Edits to a minibinder against a PTS EIIA type-2 domain-containing protein

The target was a PTS EIIA type-2 domain-containing protein from Candidatus Schekmanbacteria.

Target sequence: MFSQFLFEDQVYLDLKAKNSFGCFLEMLRCLEDSKIIKDKAPILTALMTREELEPTSVGCNIAFPHARTFQLEKPILIIGRSKEGIDFYSRDGKKINFVFMLLFPRKFNELYLELVGEIMRFLSNSALLDCLQKINTPEELITLIKEIEKNMEKGFLN

Starting binder sequence: MPTPDQRAKFFIALMLLENGEPERAAKILARLVEEDPALRPIREAFEEGVRSGTFRPFSRLVFGQ

Co-folded model of the target and the binder:
């Protein structure tokens, strides 16, 4: 379900950033260069503002940053990988190897809550990180995500 | 420890609070505790976070941080 908002040009398997600010800048720059967004600056500010409330690290070396923007008509999911790890300033000191960034249109709706819930349930899969580390291409990543998504329980939708 | 579904709802509650919808966040928290009273300490940590401005105790209980 959430994979409908994920495409190959939104997957970045070799992030160089060392911390959350650099990570958001790197990922947003790629989106800007691909013309998926027009101006990274306000989105970067929104992501950093959300991160300041409480780091979006959600366990298993995964972070789930999110923000709303006027620049989109529908949600997009952007996935980044860092083999070396990115400091999201998690309280347990662990670094982030995968980033699931969700950007929404400014208009809030129940689809937004549904997507966040689906993604959070997906990120709670205990074998997920091992599987994600082994992929070599954006196409392989998207295929894996779709397979896992199909096997997920849909009880959250009620 | 919260289930994956419970963790998702706690994450959504924090997101709703940040987006200026505290009544919706409180409704989610109330339902979570109604369905599973063992989650009451996590709701209390969330409410303390609202008063104090820091959500570290909440995040520790939900995400193990």
């Amino acid at each position: 379900m959430f994979s409908q908002f994920l495409f190959e040009d939104q997957v970045y398997l070799d992030l160089k950033a060392k911390n959350s600010f650099g990570c958001f800048l790197e990922m947003l720059r790629c989106l800007e260069d691909s013309k998926i967004i027009k101006d990274k600056a306000p989105i970067l500010t929104a992501l950093m503002t959300r991160e300041e409330l409480e780091p979006t690290s959600v366990g298993c070396n995964i972070a789930f940053p999110h923000a709303r923007t006027f620049q989109l008509e529908k949600p997009i999911l952007i996935i980044g990988r860092s083999k070396e790890g990115i400091d999201f300033y998690s309280r347990d000191g662990k670094k982030i190897n995968f980033v699931f960034m969700l950007l929404f249109p400014r208009k809030f709706n129940e689809l937004y809550l549904e997507l966040v819930g689906e993604i959070m349930r997906f990120l709670s899969n205990s074998a997920l990180l091992d599987c994600l580390q082994k992929i070599n291409t954006p196409e392989e990543l998207i295929t894996l995500i779709k397979e896992i998504e199909k096997n997920m329980e849909k009880g959250f939708l009620n | 420890m919260p289930t994956p579904d419970q963790r998702a709802k706690f994450f959504i509650a924090l997101m709703l609070l940040e987006n200026g919808e505290p009544e919706r966040a409180a409704k989610i928290l109330a339902r979570l505790v109604e369905e599973d009273p063992a989650l009451r300490p996590i709701r209390e940590a969330f409410e303390e976070g609202v008063r104090s401005g820091t959500f570290r105790p909440f995040s520790r209980l939900v995400f193990g941080q």

All structures and effects on binding described here were computed by a predictive model, and none was measured experimentally.

The first candidate was F11T + L16Y, both in the binder's first helix. Phe11 had rested against the target's Val58, Phe64, His66, Val116 and Met120, and Leu16 against its Leu113. Relative to the starting design, the pair was predicted to destabilize the complex. The binder could not be placed reliably, so no new contacts could be read. Threonine was probably too small and polar to cover that largely hydrophobic patch, though the tyrosine may also have contributed.

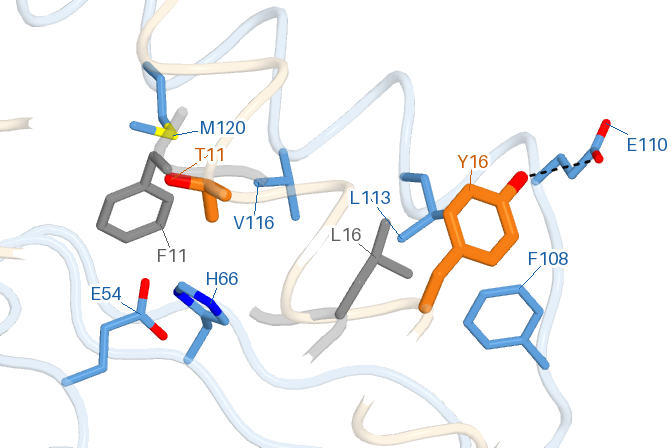
F11T + L16Y near target His66, Leu113, Val116 and Met120, with old side chains in gray, new ones in orange and target residues in blue. In every panel, a dashed line is a polar contact in that particular model; some don't hold up in repeat predictions, and the text doesn't count them.

D5E + L16I changed binder Asp5, which formed a salt bridge with target Arg121, and Leu16, which touched target Leu113. The complex was predicted to be less stable. Both new residues kept those partners, and binder Asn19 reached target Phe108, but binder Ile12, Leu14 and Met15 lost contact with target Val116, Leu53 and Tyr112, respectively. Even these conservative edits may have shifted how the helix sat.

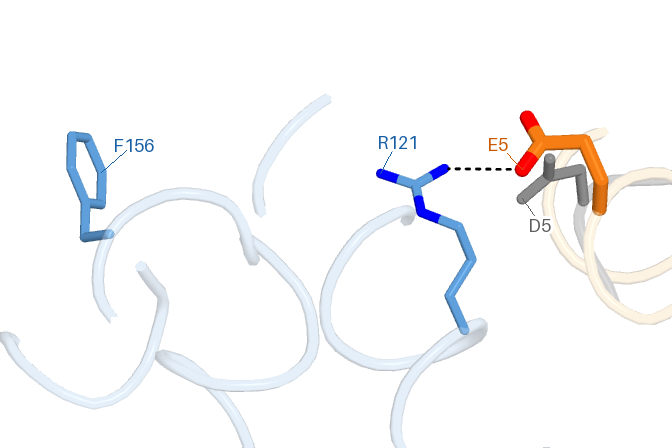
D5E beside target Arg121 and Phe156.

L16F + S59V replaced the leucine on target Leu113 and, in the binder's fourth helix, a serine hydrogen-bonded to target Glu54. The prediction was a large destabilization, with no dependable binding geometry. Valine has no hydroxyl to continue that bond, and phenylalanine may have been too bulky at position 16.

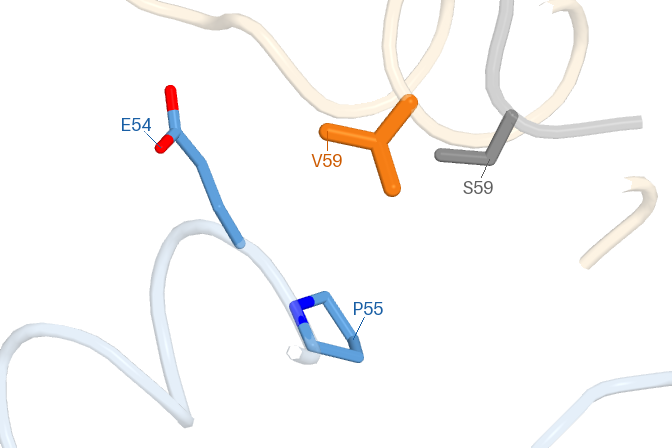
S59V beside target Glu54 and Pro55.

Next came M15V + R56T. Binder Met15 had lain against target His66, Tyr112 and Val116, while Arg56, in the fourth helix, sat close to the similarly charged target Arg91. This candidate was predicted to stabilize the complex greatly and became the running best, carrying both edits forward. Val15 still touched Tyr112 and Val116. Thr56 hydrogen-bonded to Arg91 and, through its backbone, to target Glu54. Binder Ala8 and Ile12 gained contact with target Gly117, although some other first-helix contacts lapsed. Relief of charge repulsion and closer seating of the helix around a smaller side chain were both plausible, and their shares could not be separated.

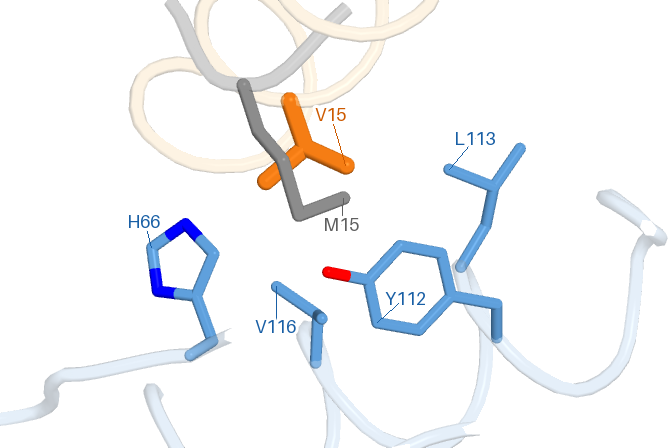
M15V among target His66, Tyr112, Leu113 and Val116.

F11R + N19Y was made on that new running best. Binder Phe11 occupied the hydrophobic patch, and Asn19 hydrogen-bonded to target Arg68 and touched target Phe108. The edits were predicted to destabilize the complex strongly. Arg11 formed a salt bridge with target Glu54 but approached the positive target Arg50, while Tyr19 lay against target Arg68, Phe108 and Tyr112. Hydrogen bonds from binder Glu18 to target His66 and from binder Thr56 to target Arg91 disappeared. The new salt bridge apparently could not repay these losses and the missing phenyl ring.

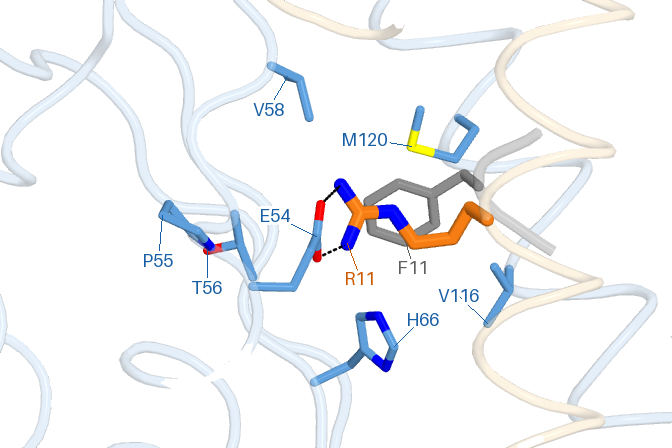
F11R with target Glu54, Val58, His66, Val116 and Met120.

V15Y + S59L altered the binder valine touching target Tyr112 and Val116 and the serine bonded to target Glu54. A much less stable complex was predicted, and the binder's position was uncertain. Tyrosine probably overfilled the space at position 15, while leucine put a nonpolar group next to a carboxylate.

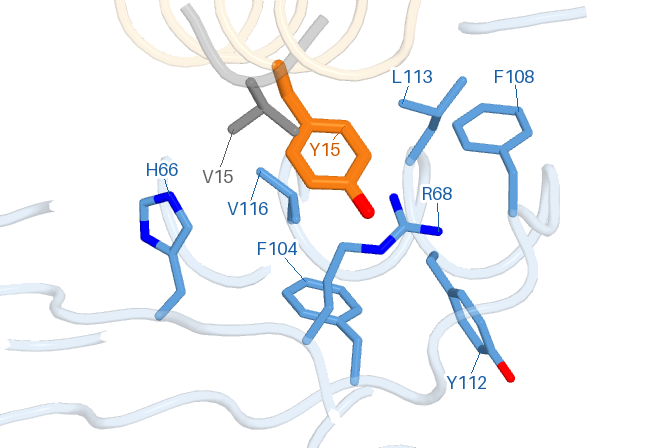
V15Y with target His66, Arg68, Tyr112 and Val116.

In I12M + R31K, binder Ile12 had rested on target Gly117, and Arg31, in the second helix, had no lasting target partner. The pair was predicted to destabilize the complex greatly. Met12 kept Gly117 and added target Leu113, but binder Phe55 left target Leu53 and binder Gln65 lost a hydrogen bond to target Ser57. These modest changes did not readily explain so large an effect.

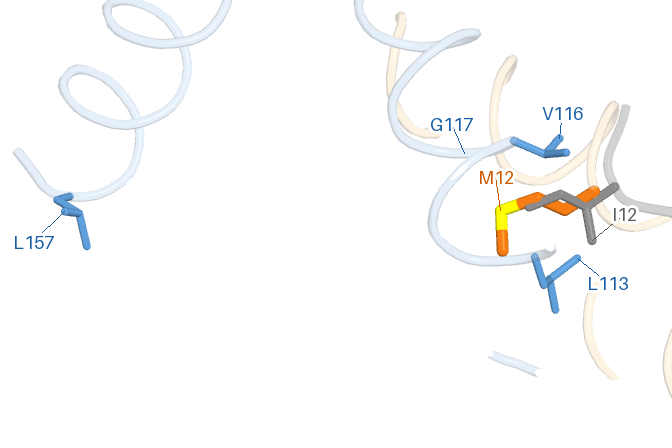
I12M near target Leu113, Val116 and Gly117.

R7Y + F11Y exchanged a binder arginine that hydrogen-bonded to the backbone of target Val58, along with the phenylalanine on target Phe64, His66, Val116 and Met120. Computed stability fell sharply. Tyr7 lay on target Met120 and Ser124 without the backbone bond. Tyr11 retained the ring's contacts and hydrogen-bonded to His66, while binder Glu18 lost its own bond to that histidine and binder Phe55 came off target Leu53 and Glu54. The added hydroxyl at position 11 may have displaced an existing interaction, and the loss of Arg7 could have mattered as much.

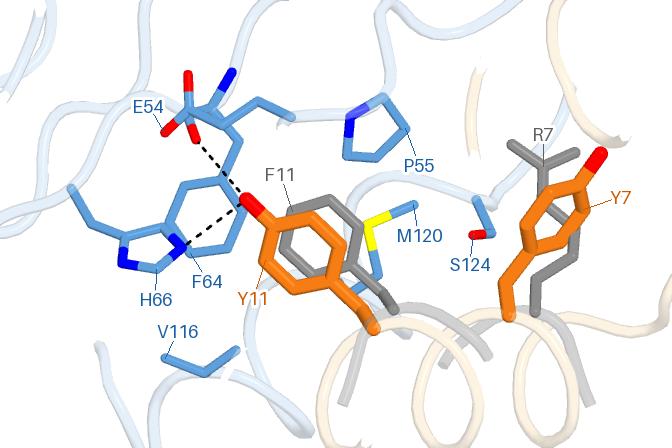
R7Y + F11Y with target Phe64, His66, Met120 and Ser124.

V15W + R31H changed the binder valine beside target Tyr112 and Val116, plus Arg31, which made no consistent target contact. It was predicted to destabilize the complex severely, and no trustworthy arrangement emerged. Together with the tyrosine candidate, this suggested that position 15 had little room for an aromatic ring, though an effect of His31 on the binder's fold remained possible.

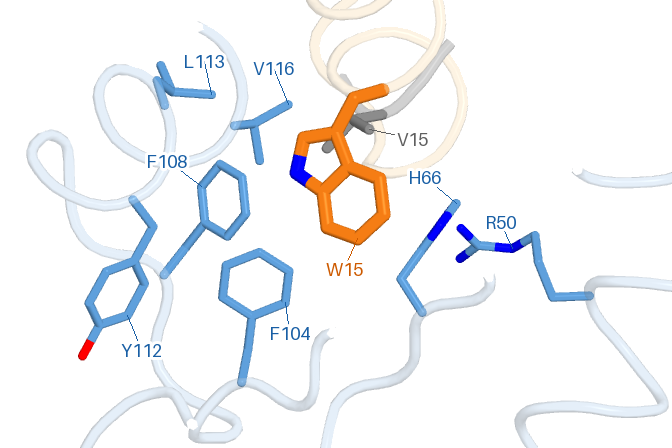
V15W with target His66, Phe104, Phe108, Tyr112 and Val116.

The following candidate, R7E + I12V, involved the binder's hydrogen bond to the backbone of target Val58 and its contact with target Gly117. The model predicted a far less stable complex and gave no clear placement. Glutamate cannot donate a hydrogen bond to a backbone carbonyl as arginine can, and the shorter valine may have covered the glycine less well.

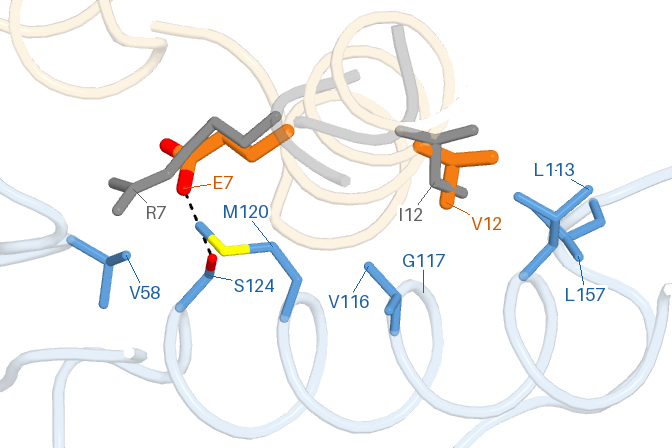
R7E + I12V with target Val58, Gly117, Met120 and Ser124.

N19E + T54R replaced binder Asn19, which hydrogen-bonded to target Arg68 and touched target Phe108, and Thr54, a loop residue without a regular target partner. The pair was predicted to stabilize the complex, and both edits joined the running best. Glu19 formed a salt bridge with Arg68 and leaned on target Tyr112, while Arg54 remained unengaged. Pairing a negative charge with the arginine was the likelier reason, although no candidate tested that edit alone.

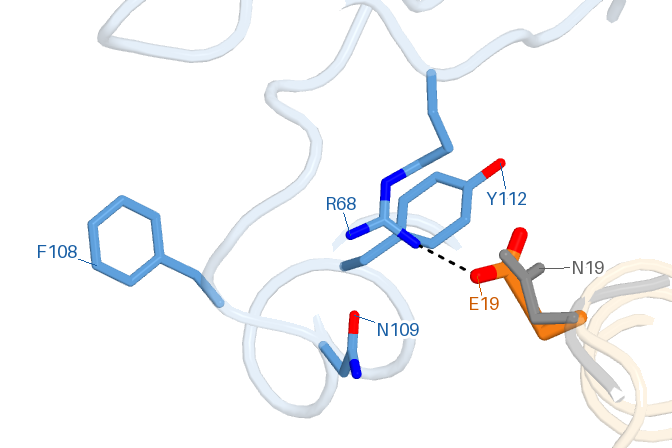
N19E near target Arg68, Phe108 and Tyr112.

L14F + E18D followed. Binder Leu14 had only grazed target Arg50, whereas Glu18 formed a salt bridge with it and a hydrogen bond with target His66. Against the updated running best, the edits were predicted to destabilize the complex. Phe14 reached target Arg50, Leu53 and Glu54, but Asp18 merely touched Arg50, without the salt bridge or hydrogen bond. Binder Val15 also left target Leu113, and binder Thr56 lost a hydrogen bond to Glu54. Aspartate seemed too short to bridge Arg50 and His66, and the added packing did not appear to compensate.

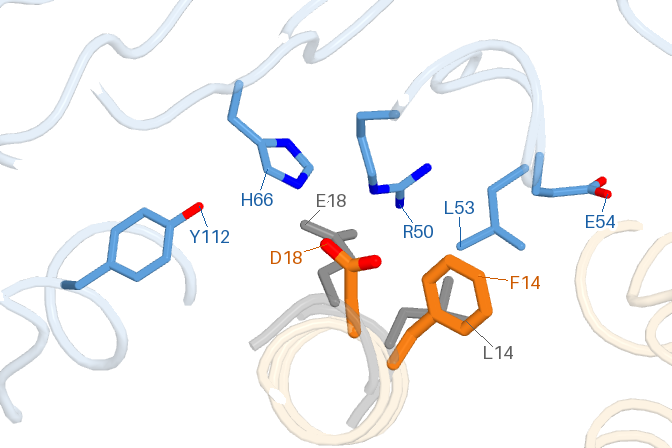
L14F + E18D with target Arg50, Leu53, Glu54 and His66.

R31E + S59R reversed the charge of the binder's unpartnered Arg31 and replaced the serine bonded to target Glu54. Predicted stability declined. Glu31 found no target partner, and Arg59 hydrogen-bonded to the backbone of target Pro55 and Ser57 instead of Glu54. Nearby, binder Thr56 lost its bonds to target Glu54 and Arg91. The long side chain probably disrupted a compact polar network that serine had supported.

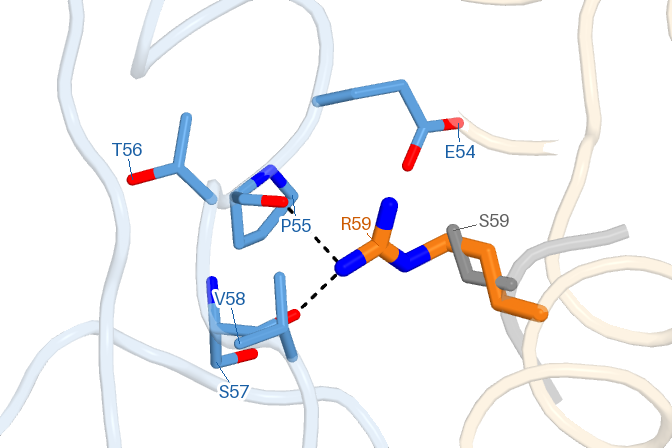
S59R beside target Glu54, Pro55 and Ser57.

A8K + F11K put lysines in place of binder Ala8, which nestled against target Gly117, Met120 and Arg121, and Phe11, on the hydrophobic patch. Strong destabilization was predicted, with no reliable bound structure. Position 8 likely lacked room for a long side chain, especially a positive one near Arg121, and Lys11 would have brought charge onto a mostly nonpolar surface.

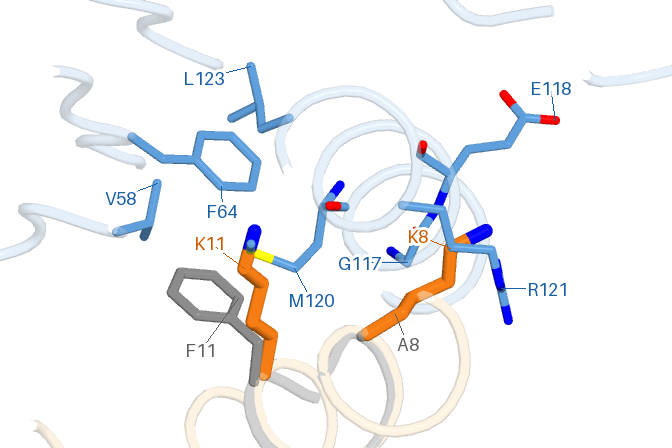
A8K + F11K, overlaid on the running best's pose, with target Val58, Phe64, Gly117, Met120 and Arg121.

In L16F + E19F, binder Leu16 had touched target Leu113, and Glu19 had paired with target Arg68 while contacting target Tyr112. The complex was predicted to be much less stable, and its contacts could not be assigned with confidence. Phenylalanine could not supply the salt bridge, and a poor fit at position 16 would agree with the earlier aromatic edits there.

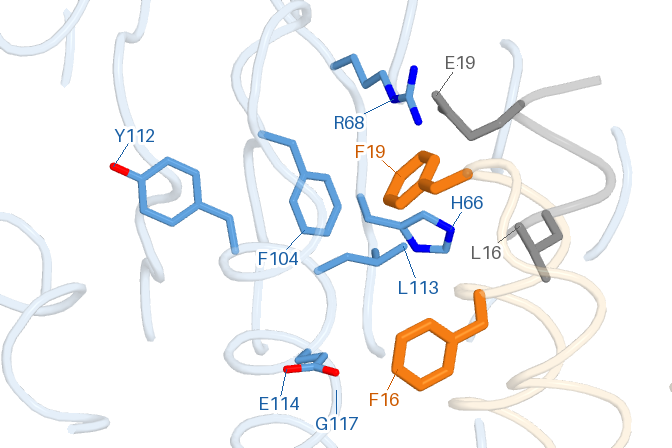
L16F + E19F with target Arg68, Tyr112 and Leu113.

F11W + S59D changed the binder ring on target Val58, Phe64, His66, Val116 and Met120, and the serine bonded to target Glu54. The edits were predicted to destabilize the complex greatly. Trp11 gained target Thr56 but lost His66 and Val116. Asp59 touched target Arg91 but lay near the negative Glu54, which lost its contact with binder Phe55 and its hydrogen bonds with binder Thr56. Charge repulsion and a displaced ring probably both contributed.

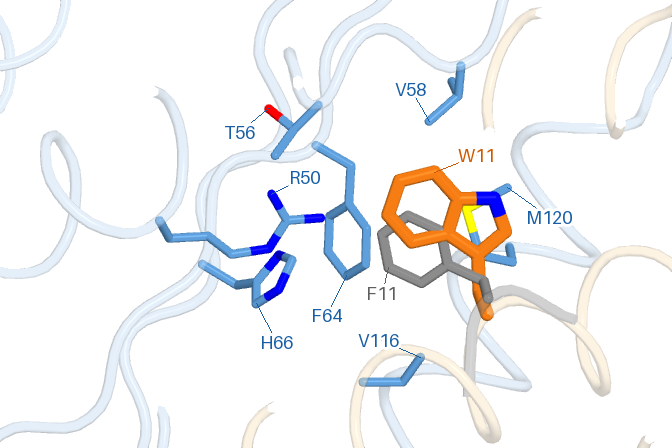
F11W among target Thr56, Val58, Phe64, His66 and Met120.

R24I + R60K replaced binder Arg24, which reached from the second helix to form a salt bridge with target Glu110, and Arg60, which had no persistent target contact. Destabilization was predicted. Neither new residue engaged the target steadily, so the missing salt bridge was the simplest explanation.

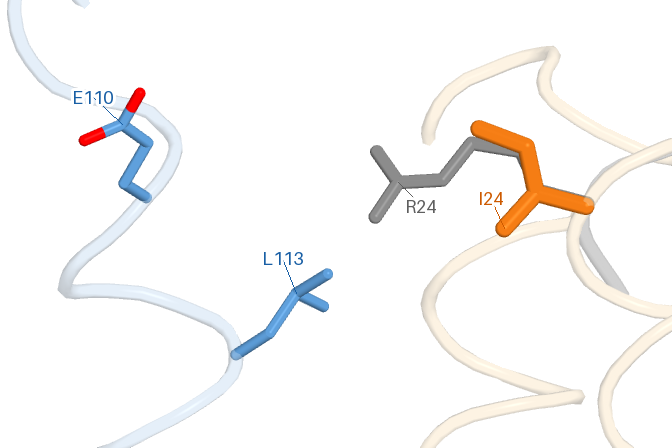
R24I near target Glu110 and Leu113.

E18D + F55E altered the binder glutamate spanning target Arg50 and His66 and the loop phenylalanine lying on target Leu53 and Glu54. A large loss of stability was predicted. Asp18 kept the Arg50 salt bridge this time but again missed His66. Glu55 held no lasting contact, and binder Thr56 lost its hydrogen bonds to target Glu54 and Arg91. Trading the ring for a negative charge near Glu54 may have loosened this whole stretch.

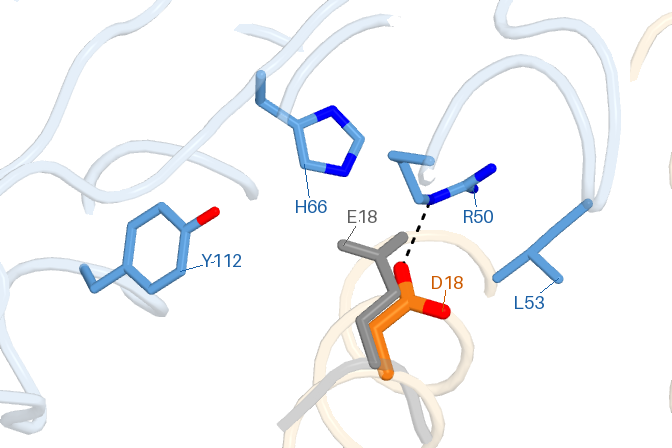
E18D with target Arg50, Leu53 and His66.

F11V + L16T placed smaller, branched side chains where binder Phe11 covered the hydrophobic patch and Leu16 met target Leu113. It was predicted to destabilize the complex heavily, leaving the binding mode unresolved. Both replacements probably fell short of the surfaces that the original residues had covered.

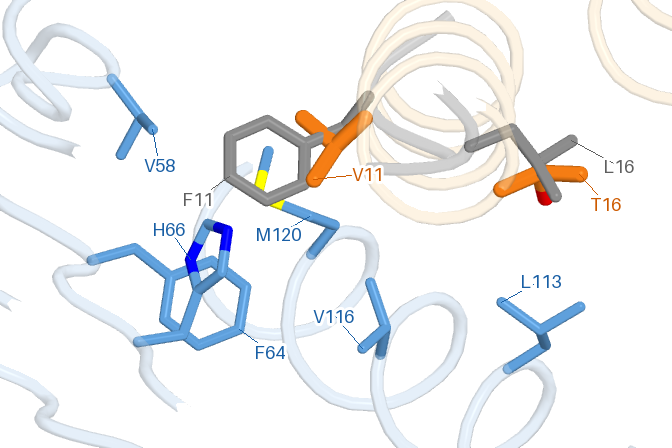
F11V + L16T with target Val58, Phe64, Leu113, Val116 and Met120.

The best design overall carried M15V + N19E + T54R + R56T. It was predicted to form a far more stable complex than the starting design, with a confidently modelled interface.

Final binder sequence: MPTPDQRAKFFIALVLLEEGEPERAAKILARLVEEDPALRPIREAFEEGVRSGRFTPFSRLVFGQ

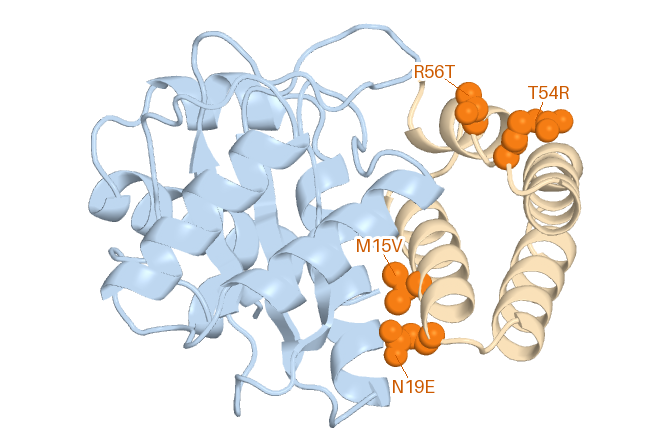
The whole final complex, with the target in pale blue, the binder in pale orange and side chains that differ from the start as orange spheres.

Because edits came in pairs, the preferences at individual positions remained inferences. The predictions favored a binder whose first helix laid a closely fitted nonpolar face on the target. At its center was Phe11, against target Val58, Phe64, His66, Val116 and Met120, and every candidate that replaced it fared worse, even with another aromatic residue. Around it, the favored binder residues were a small Ala8 and a nonpolar Ile12 over target Gly117, a compact Val15 by target Tyr112 and Val116, and Leu16 on target Leu113.

At the rim, the predictions favored complementary charges: binder Asp5 with target Arg121, Glu19 with target Arg68, Arg24 with target Glu110, and Glu18, long enough to reach both target Arg50 and His66. Binder Arg7 supplied a hydrogen bond to the target backbone at Val58. Around target Glu54, the preferred binder residues were an aromatic Phe55 and the small, hydroxyl-bearing Thr56 and Ser59, with Thr56 also bonding to target Arg91.

The predictions disfavored bulky side chains at binder positions 8, 15 and 16, charged or smaller residues at 11, a shortened acid at 18, nonpolar or long residues at 59, and like charges facing target Glu54 or Arg91. New contacts generally did not improve predicted stability when they came at the expense of the hydrogen bonds around target Glu54 and His66.